# Substitutions in a nanobody against S-ribosylhomocysteine lyase

The target was S-ribosylhomocysteine lyase from *Leuconostoc citreum*.

Target sequence: MSETVVESFTLDHTKVKAPYVRVIETQSGPNGGTITNYDLRLTQPNETAIETGGLHTLEHLFAGLVRDEIDGIIDMSPFGCRTGFHVISWVNYDSETLAKVFKKVLEKIASDDITEVPAAEIESCGNYKDHSLHSAKEWAKLILAQGISSDAFERHVV

Starting nanobody, numbered sequentially along the chain: EVQLVESGGRLVRTGGSLRLSCAASGLTVELLYISWFRQAPGKEREVVADIYPVDGGTWHADFVKGRFTISRDNAKNTVYLQMNSLKPEDTAVYYCARKKDYGGYSTYHWGQGTQVTVSS

All structures and binding effects described here came from computation, not from measurement.

## 1. Tyr33Phe

Tyr33Phe, in CDR1, was predicted to boost binding, and this mutant became the incumbent, the design to build on and beat. The starting nanobody could not be placed reliably, whereas Phe33 lay against target Asp71 and hydrogen-bonded to it through the backbone. Tyrosine could in principle do both, so these contacts did not explain the gain.

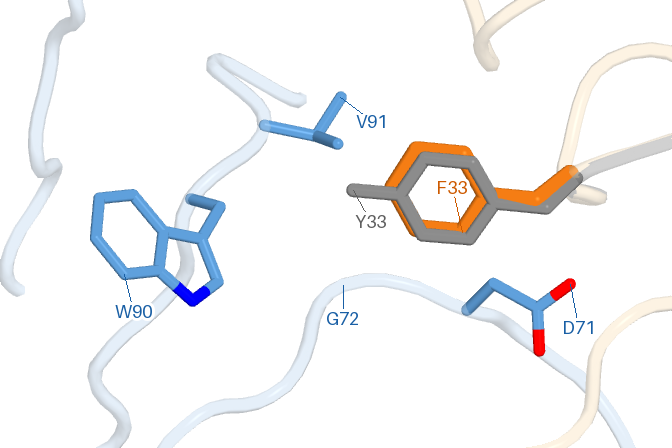
Tyr33Phe with target Asp71, Gly72, Trp90 and Val91, showing the old side chain in gray, the new in orange and the target in blue. In every panel, a dashed line is a polar contact in that particular model; the text follows the consensus of the predictions, so the two can differ.

## 2. Leu31Lys

Leu31Lys, in CDR1, came out far behind in the prediction. Leu31 had nestled against target Ile70 and Tyr93, with backbone hydrogen bonds to Asp71 and Tyr93. The mutant had no dependable binding mode, perhaps because a long, charged side chain suited this hydrophobic patch poorly.

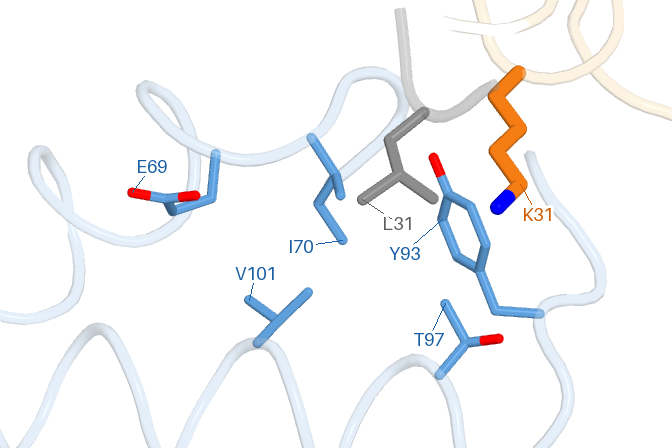
Leu31Lys with target Glu69, Ile70 and Tyr93.

## 3. Gly26Asp/Leu32Tyr/Lys100Asn

Gly26Asp/Leu32Tyr/Lys100Asn, spanning CDR1 and CDR3, was expected to reduce affinity sharply and was dropped. In the incumbent, the Gly26 backbone hydrogen-bonded to target Lys104, Leu32 touched target Asp71, and Lys100 formed a salt bridge with target Asp68. No credible complex remained, but the blame could not be assigned to any one substitution.

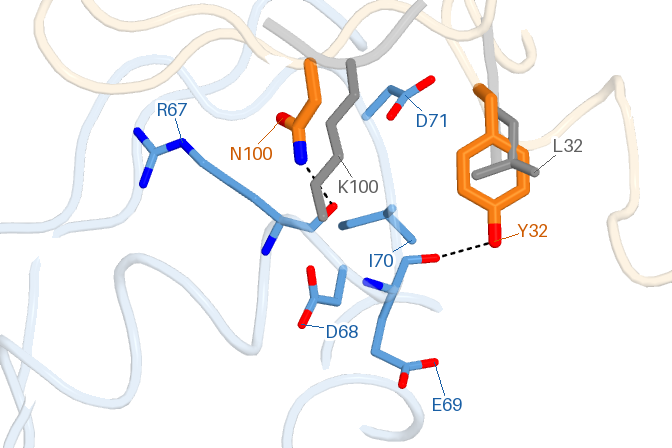
Leu32Tyr and Lys100Asn with target Arg67 through Asp71.

## 4. Pro53Met

In CDR2, Pro53Met was predicted to diminish binding greatly. Pro53 had rested on target Val91 and Tyr93, and the mutant's placement was uncertain. Methionine is also nonpolar, so proline's compact shape or its restraint of the loop probably mattered.

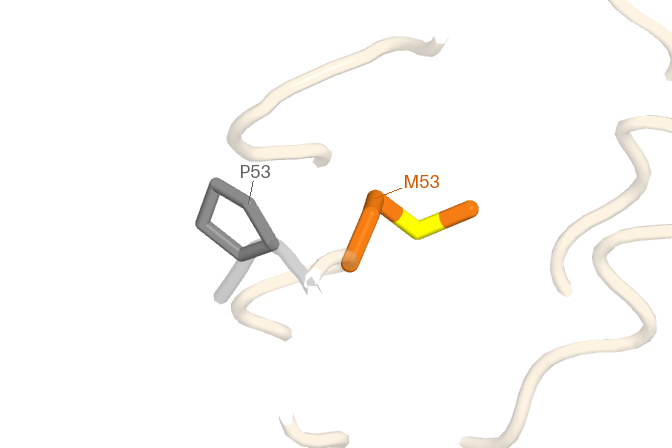
Pro53Met, with the old binder superimposed on the new pose.

## 5. Leu31Asn/Ile34Leu/Val54Gly

Leu31Asn/Ile34Leu/Val54Gly, across CDR1 and CDR2, came out ahead in the prediction and became the incumbent. Asn31 kept the backbone hydrogen bonds and the contact with target Ile70, but no longer packed against Tyr93. Binder residue 34 had no lasting contact in either form. Gly54 only grazed target Val91 and Tyr93, where valine had packed, and binder Leu32 lost its contact with target Asp71. These losses did not account for the gain, and no substitution could be credited alone.

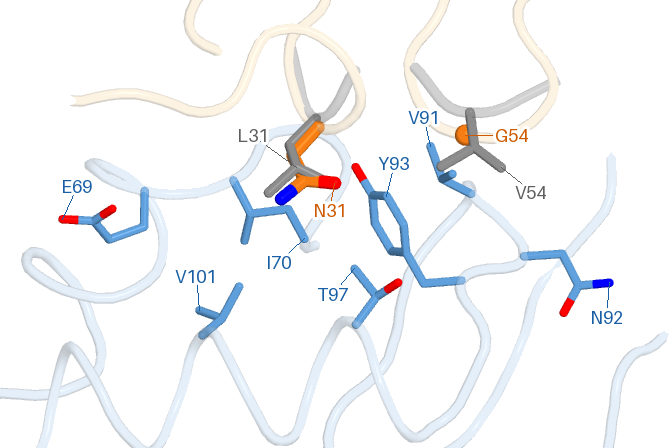
Leu31Asn and Val54Gly with target Ile70, Val91 and Tyr93.

## 6. Thr28Pro

Thr28Pro, in CDR1, was expected to enhance affinity and was carried forward. Neither residue engaged the target consistently. Elsewhere, binder Pro53 gained contact with target Asp71, while binder Gly26 lost its hydrogen bond to target Lys104. Proline restricts the backbone, so it may have acted through loop shape.

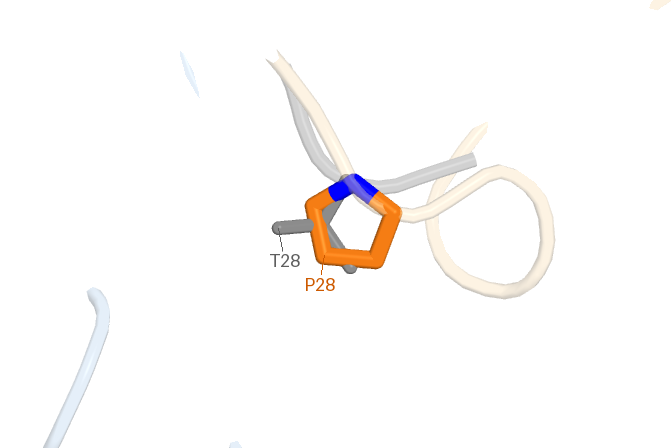
Thr28Pro in the nanobody.

## 7. Leu27Arg

Leu27Arg, in CDR1, left predicted binding essentially unchanged, and the incumbent stayed. Arginine preserved leucine's packing against target Glu69, adding a salt bridge to it and a hydrogen bond to the backbone of target Asp68. The cost of stripping water from the charges may have offset these additions.

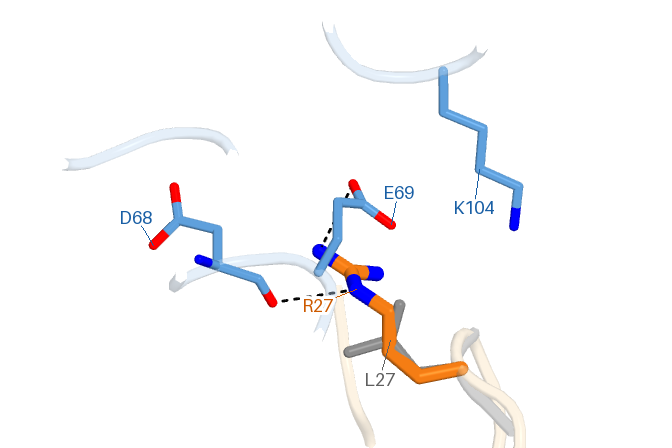
Leu27Arg with target Asp68, Glu69 and Lys104.

## 8. Phe33Met

Phe33Met came out about level in the prediction and was not kept. In the incumbent, Phe33 lay against target Trp90 as well as Asp71. Methionine retained the packing and backbone hydrogen bond with Asp71 but lost Trp90, suggesting that the contact between the rings was dispensable.

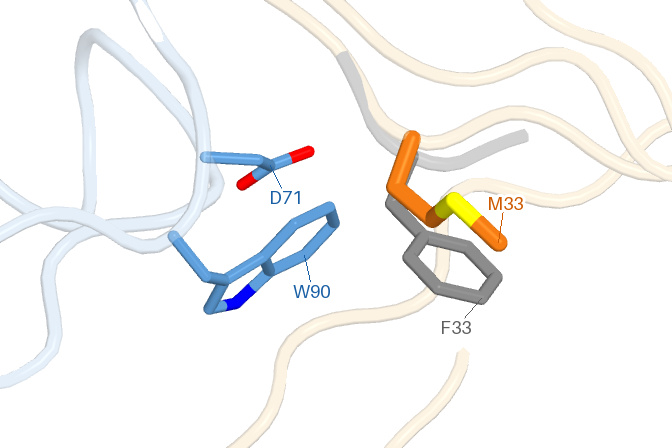
Phe33Met with target Asp71 and Trp90.

## 9. Asn31Leu/Phe33Asn/Lys99Glu

Asn31Leu/Phe33Asn/Lys99Glu, in CDR1 and CDR3, made little difference to expected affinity, so the incumbent remained. Leu31 traded a backbone hydrogen bond to target Tyr93 for packing against it. Asn33 held on to target Asp71 but not Trp90, and binder residue 99 only brushed Asp71 with either charge. Binder Glu1 approached the like-charged target Glu69, and binder Tyr102 lost its packing against target Arg67. Gains and losses may have cancelled.

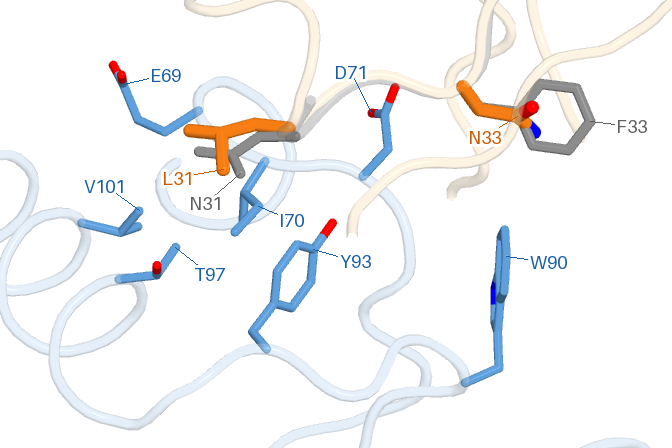
Asn31Leu and Phe33Asn with target Ile70, Asp71, Trp90 and Tyr93.

## 10. Asp101Trp

Asp101Trp, in CDR3, was predicted to diminish binding slightly and was set aside. Asp101 had scarcely reached target Arg67, whereas Trp101 made a backbone hydrogen bond to it. However, binder Tyr102 no longer leaned on that arginine, possibly because the bulky indole rearranged the loop.

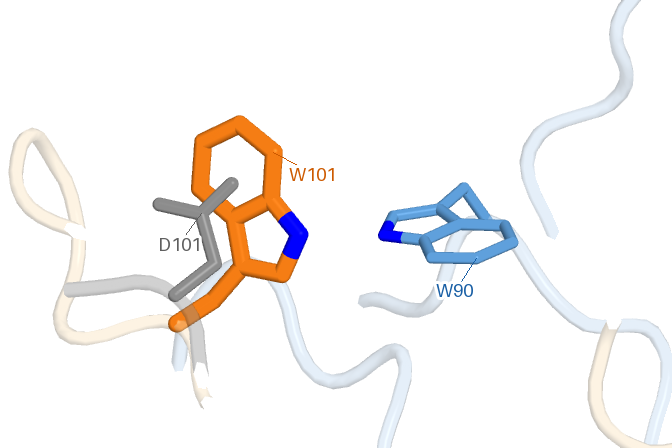
Asp101Trp with target Trp90.

## 11. Arg98Gln

Arg98Gln, in CDR3, fell far behind the incumbent in the prediction. Arg98 had formed a salt bridge with target Asp71 and hydrogen-bonded to the backbone of target Arg67 and Asp68. Glutamine gave no convincing complex, probably because its shorter, neutral side chain could not fill both roles.

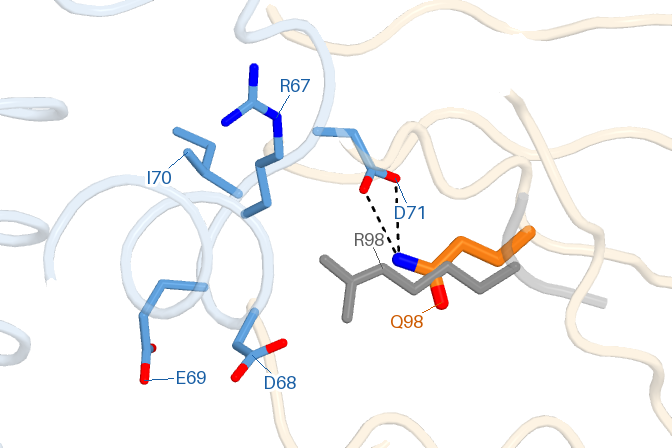
Arg98Gln with target Arg67 through Asp71.

## 12. Asn31Leu

On its own, Asn31Leu was expected to enhance affinity slightly, and it gave the new incumbent. The restored leucine kept the contact with target Ile70 and the backbone pairing with Asp71, and packed against Tyr93 instead of hydrogen-bonding to it. Nonpolar packing apparently suited this patch a little better, which suggested that mutant 5 owed its gain to one or both of its other substitutions.

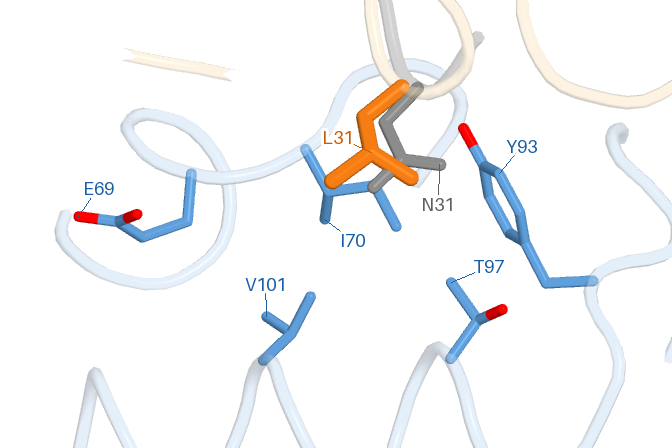
Asn31Leu with target Glu69, Ile70 and Tyr93.

## 13. Arg98His

A large drop in binding was predicted for Arg98His. Where arginine had linked target Arg67, Asp68 and Asp71, histidine yielded no trustworthy arrangement. Being shorter and mostly uncharged at neutral pH, it probably could not replace those bonds.

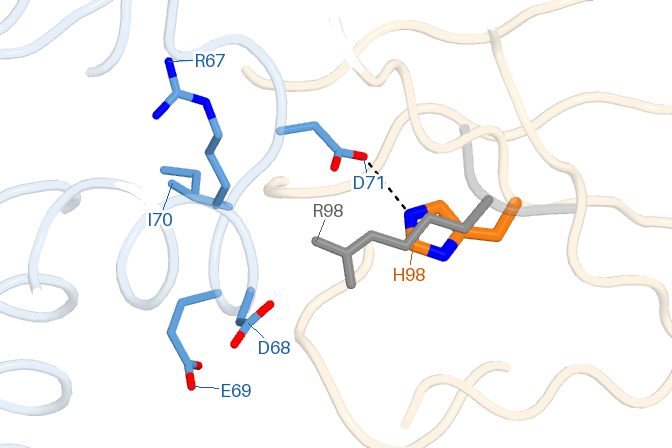
Arg98His with target Arg67 through Asp71.

## 14. Phe33Tyr

Phe33Tyr roughly tied with the incumbent in the prediction, and phenylalanine stayed. Tyrosine made the same contacts with target Asp71 and Trp90, while binder Glu1 came near the like-charged target Asp68. The advantage of phenylalanine in mutant 1 therefore seemed to depend on the surrounding sequence.

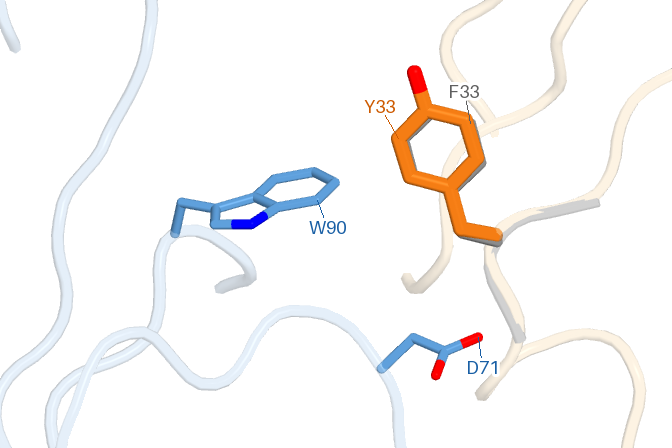
Phe33Tyr with target Asp71 and Trp90.

## 15. Arg98Tyr

Arg98Tyr was expected to reduce affinity severely. Arginine's bonds to target Asp71 and the nearby backbone gave way to an ill-defined complex. Tyrosine offered size and a hydrogen-bond donor, but these apparently could not stand in for a charged guanidinium group.

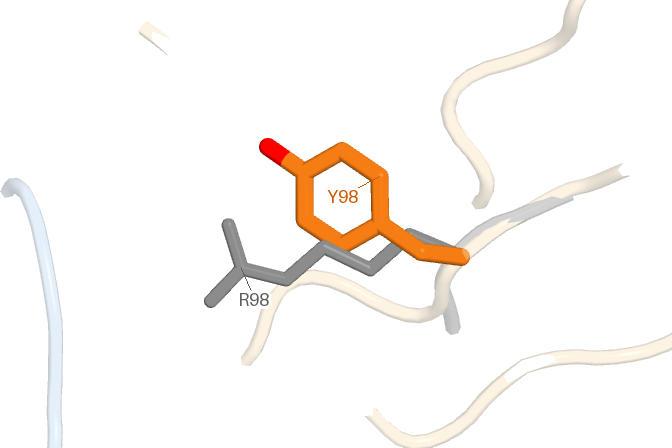
Arg98Tyr, with the old binder superimposed on the new pose.

## 16. Arg98Ile

Arg98Ile came out far behind in the prediction, and the nanobody could not be positioned with confidence. Isoleucine's side chain has neither charge nor hydrogen-bond donors, so it presumably offered no replacement for arginine's bonds to target Arg67, Asp68 and Asp71.

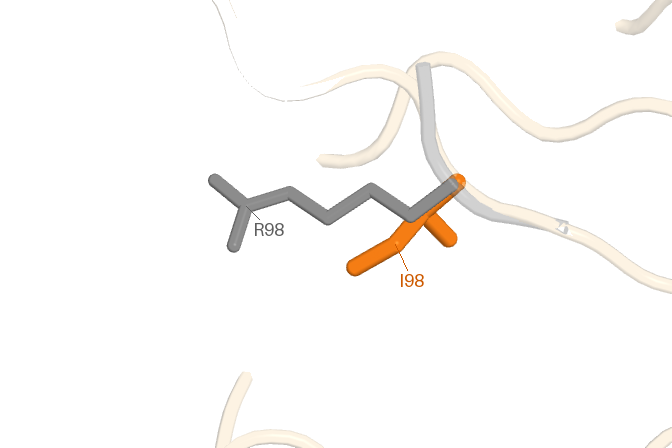
Arg98Ile, with the old binder superimposed on the new pose.

## 17. Asp101Glu

Asp101Glu was predicted to boost binding slightly and was kept. Both acids made only glancing contact with target Arg67, leaving the gain unexplained. Glutamate's extra reach may have improved the attraction to that positive charge.

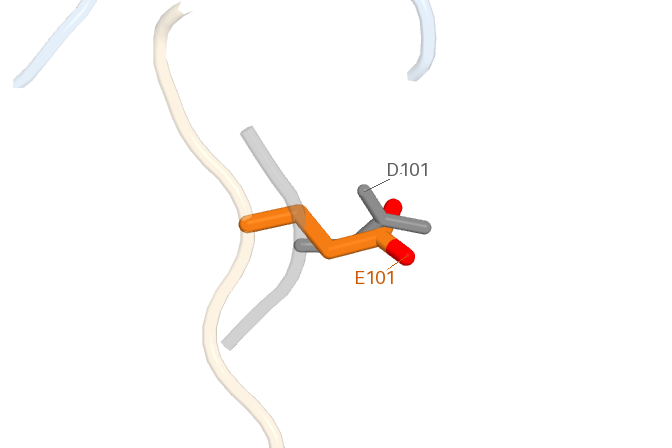
Asp101Glu in the nanobody.

## The final design and what the target wants

The best design carried Thr28Pro/Tyr33Phe/Ile34Leu/Val54Gly/Asp101Glu. It came out far ahead of the start in the prediction, with an interface modelled at moderate confidence.

Final sequence: EVQLVESGGRLVRTGGSLRLSCAASGLPVELLFLSWFRQAPGKEREVVADIYPGDGGTWHADFVKGRFTISRDNAKNTVYLQMNSLKPEDTAVYYCARKKEYGGYSTYHWGQGTQVTVSS

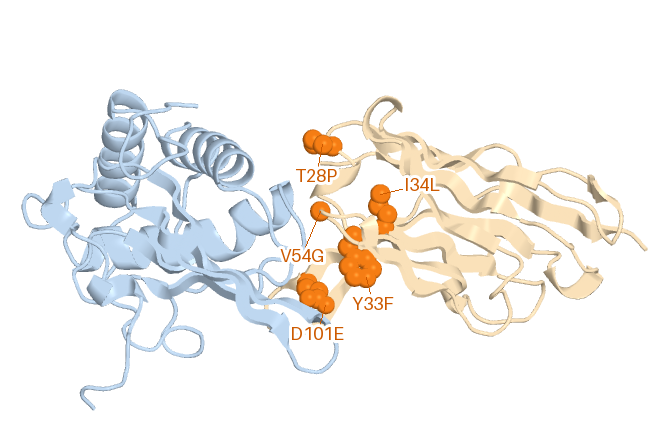
The final complex, with the target pale blue, the binder pale orange and side chains differing from the start as orange spheres.

The predictions most clearly favored arginine at binder position 98, joining target Asp71 to the backbone of Arg67 and Asp68. They also favored Pro53 against target Asp71, Trp90, Val91 and Tyr93, and leucine, narrowly over asparagine, at binder position 31 beside target Ile70 and Tyr93. Binder positions 31 and 33 held Asp71 through their backbones, and in later designs position 33 accepted several uncharged side chains.

Around this core, binder Leu27, Tyr52 and Tyr102 lay against target Glu69, Trp90 and Arg67, respectively, and binder Lys100 formed a salt bridge with target Asp68. Pro28 and Glu101 were favored in the binder despite little or no direct contact.

The predictions argued against replacing Arg98, against lysine at 31 or methionine at 53, and mildly against tryptophan at 101. They favored preserving the arginine anchor and the neighboring nonpolar packing, while an extra salt bridge from position 27 brought no clear benefit.